User: What surface of the target does this nanobody cover?

Reply: The target is a pyridoxamine 5'-phosphate oxidase N-terminal domain-containing protein from Bacillales, possibly a single domain of it. The nanobody lies across several strands and the neighbouring helices and loops, a surface that mixes aromatic and charged side chains. All structures and outcomes here are computed, and none is measured.

User: These are the sequences, each numbered consecutively, without an antibody numbering scheme.

Target: MTDKQALEKKIIAVLEDNPYCSFGTVEGNQPKVRYMALFHDGLQLHLATSRKTHKVEELQSNPHVFLLAGYDGKWGREVLSIEGTAAVTSDDSLREKVWSKELKRWFSGPDDPDYVILDITPQRIELTSPDMDVQVWER

Starting nanobody: QVQLAESGGGLVQPGGSLRLSCSASGGYELIQSVGWYRQAPGKQRELVASINFGFGGYTNYADSVKGRFTISRDNVEKRVYLEMNNLKPEDTAVYYCNAELMYPDYWGQGTQVTVSS

Structure prediction before any mutation:
């Protein structure tokens, strides 16, 4: 197992422990951030949203994103800082994989035409340990 | 479902002031941010100002309104305001509030602002 593969396993473990993230986007010249439910398949990240939200329009013109997971106001846990790009998709397989009961409040089902996935490809991930050591993963 | 209602629009002379209000019902506690957008006839909708309900409550403004417009939030009344000062004819538009939740967002039906002598 390479050092990179070992770091990937650590990152995946932290992702599994953090079902939510802060999700940063750019609208024109303005940074925007909100909390999103975080899903993943390995290092590929998935966020559910509606295709009608304004963040989807902005991502189609500027796909650069930033995610923060694990920080809760204290430095007693591992934190992920993730730079990447997002693509908006209505892929059936991905929508089925991400679908959960909580989404029923907002969407009629995994086939809802407004239900889409933000498919996020990380380019750089910093894993910050509780002692403030930083390990860097790059694509 | 969150329902949004805008109010406070109207006709005003250049240099005048208006205060827009966006009220939310059916899920104010689920809102993560509110933005004011405007759309003039034949133009695309543009962001005017936004306020985050978390992350220290930070705000953003379009360059064209900086120093003239102020967005603010009242948690007790469950409203977001846009204070518009020194209004110009180019501010004439329908103003919409948008509330972003985790999965969807919601739009009000809009309120007309007309700046004319």

Briefly, what does D105N do to binding?

Reply: It is predicted to impair it severely. The binder's Asp105, in CDR3, rests against the target's Thr53 and hydrogen-bonds to the backbone of His54. Asn touches Lys52 and Thr53 but loses that bond, and the binder's Leu47 parts from the target's Glu27. The two side chains are similar in size, so the missing charge may be what matters beside this lysine-bearing stretch. The starting design remains the current lead.

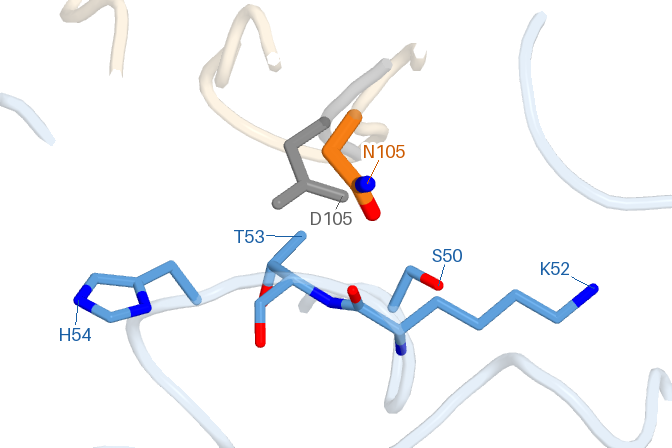
D105N is shown with the old side chain in gray, the new one in orange, and the target's Ser50, Lys52, Thr53 and His54 in blue. In every panel, a dashed line is a polar contact in that particular model; the description keeps to bonds found in a majority of the models.

User: Is binding lost with S50D?

Reply: No, predicted binding is preserved. The binder's Ser50, in CDR2, only grazes the target's Lys32, whereas Asp forms a salt bridge with it. The cost of stripping water from both charges may cancel the benefit. The mutation is not kept.

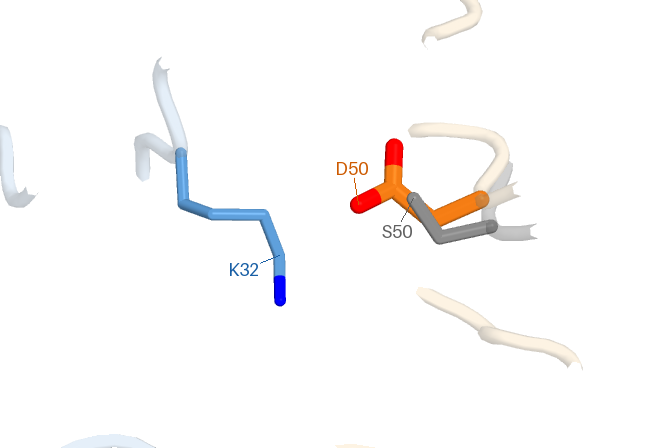
S50D is shown beside the target's Lys32.

User: Would you call F53L beneficial, detrimental or neutral?

Reply: Detrimental, by prediction. Neither Phe nor Leu at this CDR2 position keeps steady contact with the target. Yet the binder's Phe55 loses touch with the target's Ser22 and Val33, and the binder's Asn60 with the target's Gln30. Phe53 may support the shape of the loop, and it stays.

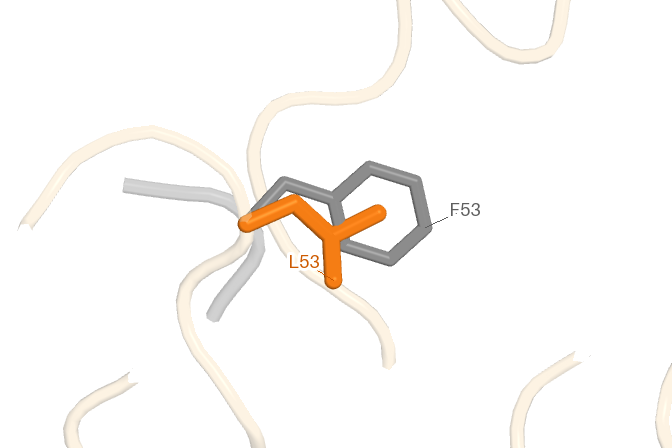
F53L is shown with no target residue close enough to draw.

User: Say we engineered P104F into the binder. Gain, loss or no real change?

Reply: A predicted gain. Pro104 in the binder's CDR3 touches only the target's Trp106. Phe keeps that contact and reaches the target's Ser50 and Phe107, while the backbone of the binder's Met102 gains a hydrogen bond to the target's Lys55. A ring plausibly suits this aromatic patch, though the backbone may also be adjusting. This variant becomes the current lead.

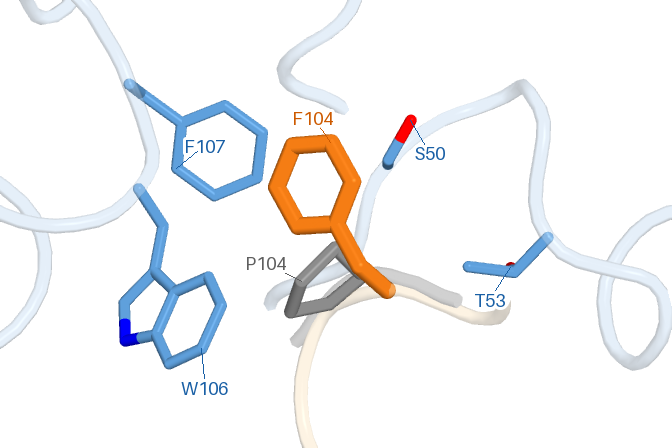
P104F is shown with the target's Ser50, Thr53, Trp106 and Phe107.

User: In short, how does G54S affect binding?

Reply: It has no real predicted effect. The binder's Gly54, in CDR2, has no lasting contact, while Ser leans against the target's Tyr35. The binder's Asn52 gains a hydrogen bond to the backbone of the target's Val33, but the binder's Tyr103 loses one to the target's Glu102. These changes may offset each other, and Gly stays.

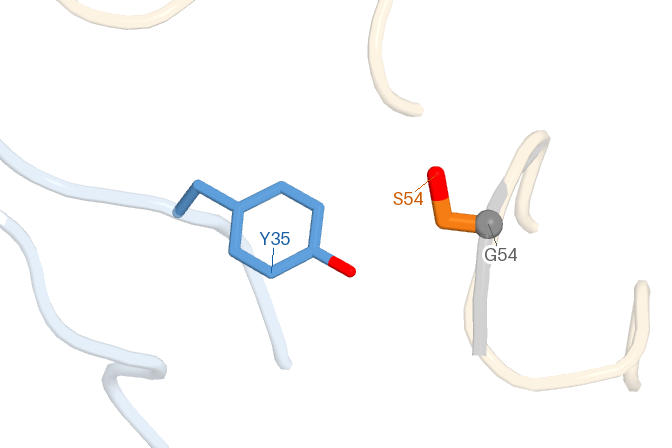
G54S is shown next to the target's Tyr35.

User: Does E100D cost any binding?

Reply: No, binding is expected to hold. The binder's Glu100, in CDR3, lies along the target's Arg34 and forms salt bridges with Arg34 and Lys55. The shorter Asp gives up the close packing but keeps the bridges. The binder's Gln32 now meets Arg34, and the backbones of its Leu101 and Met102 bond to the target's Lys55 and Thr49, respectively. Charge seems to matter more than length, and the current lead keeps Glu.

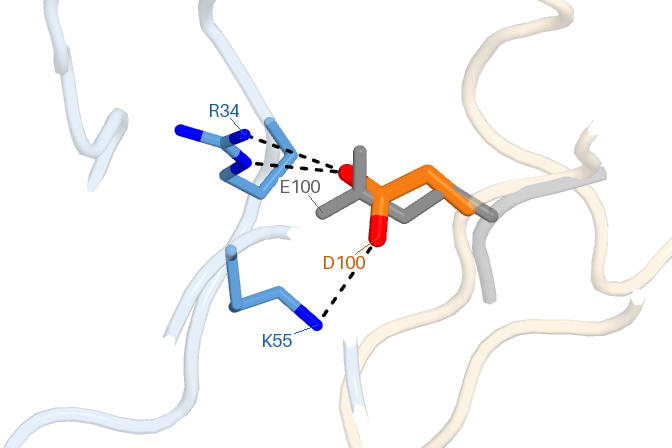
E100D is shown with the target's Arg34 and Lys55.

User: Choose one label for F55H: beneficial, detrimental or neutral.

Reply: Beneficial, in the predictions. The binder's Phe55, in CDR2, sits against the target's strand residues Ser22, Val33, Arg34 and Tyr35. His keeps all those contacts and adds a hydrogen bond to Ser22. It probably suits this partly polar site because it offers a flat ring with nitrogens that can pair with a hydroxyl. F55H joins P104F in the current lead.

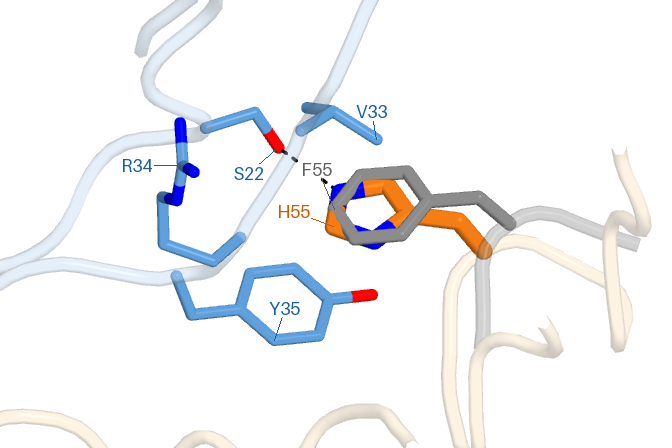
F55H is shown with the target's Ser22, Val33, Arg34 and Tyr35.

User: Suppose D105N goes into this current lead. Gain, loss or no real change?

Reply: A large predicted loss. This time Asn keeps Asp's contact with the target's Thr53 and its hydrogen bond to the His54 backbone, and it also lies against His54. The binder's Tyr103 loses its backbone bond to the target's Thr49. Since Asn fares badly with or without the His54 bond, the negative charge is the likelier requirement. Asp105 stays.

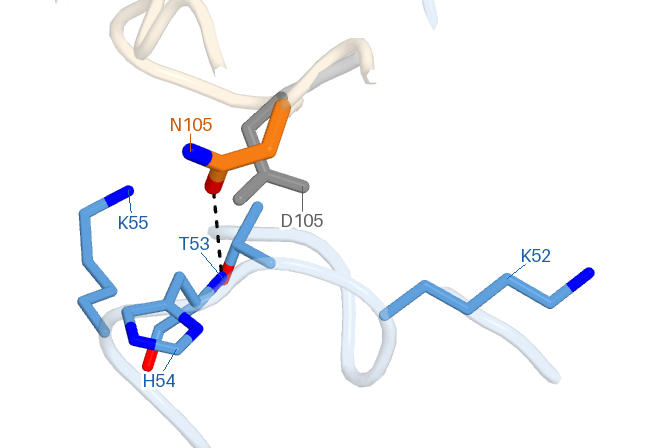
D105N is shown with the target's Lys52, Thr53, His54 and Lys55.

User: Briefly, what about Y103W and binding?

Reply: Predicted binding is greatly impaired. The binder's Tyr103, in CDR3, nestles among the target's Ala48, Leu103, Trp106 and Phe107. It hydrogen-bonds to the target's Glu102, and its backbone bonds to the target's Thr49 and Ser50. Trp keeps those backbone bonds and reaches Ala37, but loses the Phe107 contact and the Glu102 bond. The binder's Met102 also loses its bond to the target's Lys55.

The Glu102 bond disappears harmlessly with G54S, so a poor fit of the larger ring may be the main problem. The mutation is dropped.

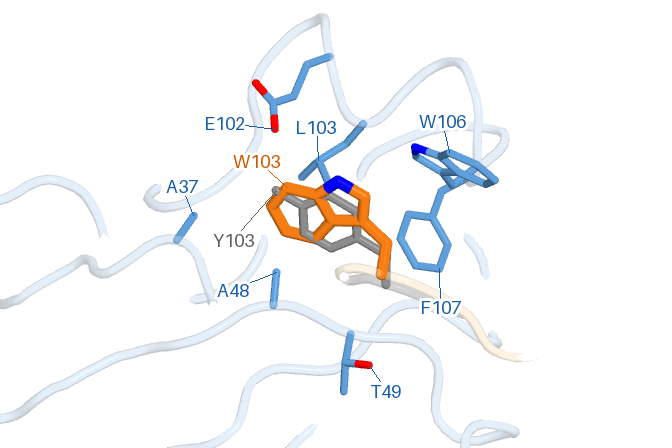
Y103W is shown with the target's Ala37, Ala48, Thr49, Glu102, Leu103, Trp106 and Phe107.

User: Does binding decline with Y103N?

Reply: Yes, it is predicted to fall sharply. The modelled complex is too uncertain to describe Asn's contacts. A small polar side chain presumably cannot fill the largely hydrophobic pocket that Tyr occupies. With both a larger and a smaller replacement faring badly, the pocket appears selective for shape, and Tyr103 stays.

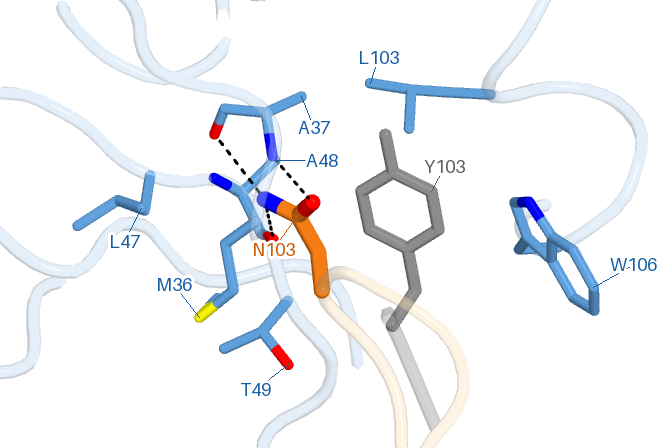
Y103N is shown with the target's Met36, Ala37, Leu47, Ala48, Thr49, Leu103 and Trp106.

User: Which label fits S50Y: beneficial, detrimental or neutral?

Reply: It is predicted to be beneficial. In the current lead, the binder's Ser50 has no stable contact with the target. Tyr stretches along the target's Lys32 and hydrogen-bonds to the Val33 backbone, as the binder's Asn52 now does too. That Asn52 bond brings no net gain with G54S, nor does pairing a charge with Lys32 in S50D. The benefit therefore probably comes from a ring that covers the lysine's hydrocarbon chain and carries a hydroxyl to the strand. S50Y is added to the current lead.

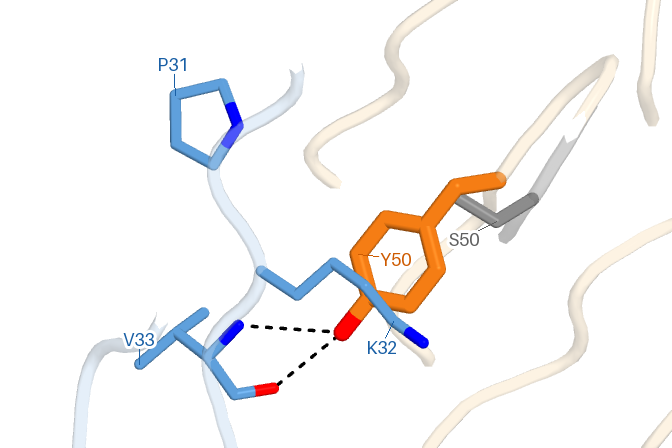
S50Y is shown with the target's Pro31, Lys32 and Val33.

User: Say we put E100F into the binder. Does it gain, lose or stay about level?

Reply: It loses heavily in predicted binding. The binder's Glu100 forms salt bridges with the target's Arg34 and Lys55, whereas Phe finds no steady contact at all. Given that Asp is tolerated, this basic site seems to need an acidic partner. Glu100 stays.

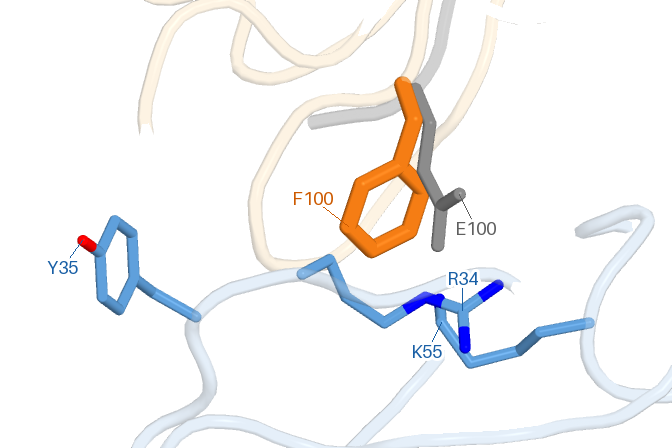
E100F is shown with the target's Arg34, Tyr35 and Lys55.

User: In brief, what does Y58M do to binding?

Reply: Little or nothing, by prediction. The binder's Tyr58, in CDR2, hydrogen-bonds to the backbone of the target's Pro31, while Met merely brushes Pro31, Lys32 and Val33. The binder's Asn60 takes up a bond to the Pro31 backbone, and its Leu47 trades contact with the target's Lys32 for a backbone bond to Gln30. These neighbours may compensate. The current lead keeps Tyr58.

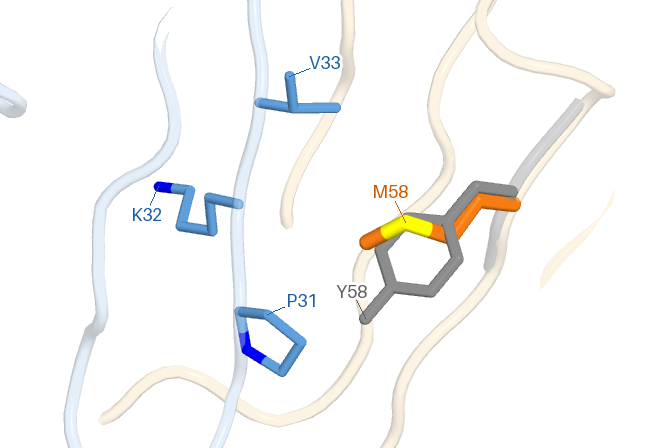
Y58M is shown with the target's Pro31, Lys32 and Val33.

User: Is binding lost with F104P?

Reply: No, predicted binding is about the same. Restoring the binder's Pro keeps the contact with the target's Trp106 but gives up Ser50 and Phe107, along with the bond from the binder's Met102 to the target's Lys55. This undoes the contacts gained with P104F, so they do not explain the result. Phe104 may matter less once His55 and Tyr50 are present, but it is retained.

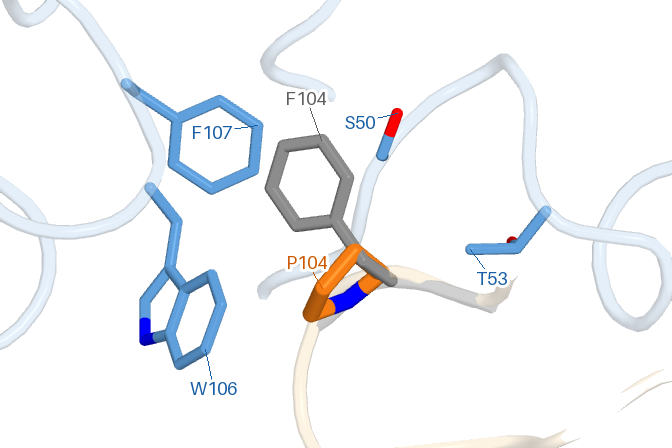
F104P is shown with the target's Ser50, Thr53, Trp106 and Phe107.

User: Is F104E beneficial, detrimental or neutral?

Reply: Neutral, as predicted. Of Phe's partners on the target, Ser50, Trp106 and Phe107, Glu keeps only Trp106. The binder's Tyr103 also loses its backbone bond to the target's Thr49 and its packing against Glu102. Position 104 seems tolerant in this background, perhaps because the rest of the interface holds firm. Phe stays.

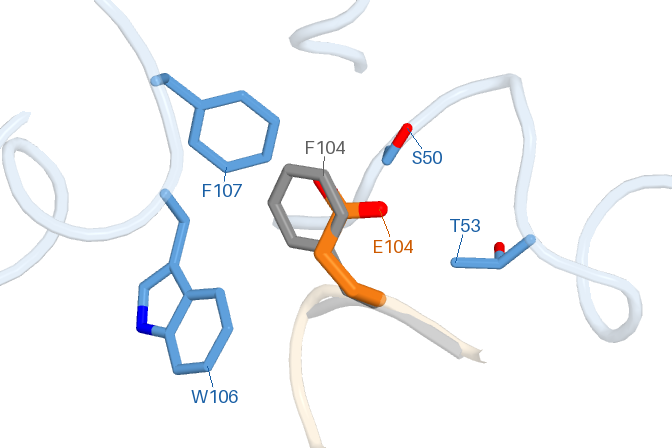
F104E is shown with the target's Ser50, Thr53, Trp106 and Phe107.

User: Which design comes out best overall?

Reply: The one carrying S50Y/F55H/P104F. Its predicted binding is far better than the starting design's, and its interface is modelled with confidence.

Final nanobody: QVQLAESGGGLVQPGGSLRLSCSASGGYELIQSVGWYRQAPGKQRELVAYINFGHGGYTNYADSVKGRFTISRDNVEKRVYLEMNNLKPEDTAVYYCNAELMYFDYWGQGTQVTVSS

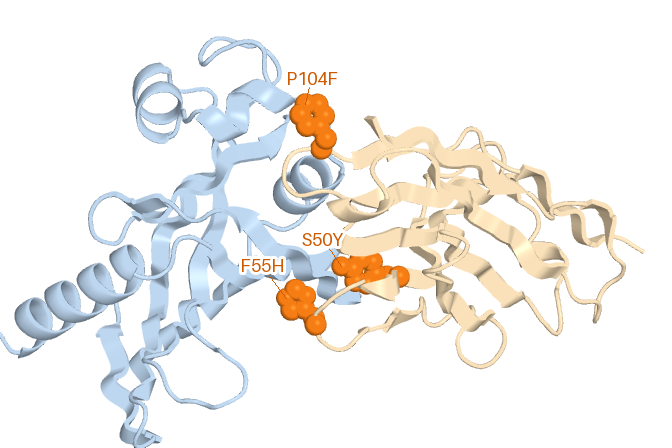
The whole final complex is shown with the target in pale blue, the binder in pale orange, and the side chains that differ from the start as orange spheres.

User: What does this target want from a binder?

Reply: In CDR3, the predictions favor Tyr at 103, filling the pocket formed by the target's Ala48, Leu103, Trp106 and Phe107. They also favor an acid at 100, either Glu or Asp, facing the target's Arg34 and Lys55, and Asp at 105 beside its Thr53 and His54. Phe at 104 helps in the starting background but appears dispensable later.

In CDR2, they favor rings that can also hydrogen-bond: His at 55 against the target's Ser22, and Tyr at 50 along its Lys32 and Val33. The tested changes at binder positions 54 and 58 make little difference.

The predictions argue against removing the charge at 100 or 105, replacing Tyr103 with the bulkier Trp or the smaller Asn, and changing Phe53 to Leu, even though that residue has no steady contact with the target.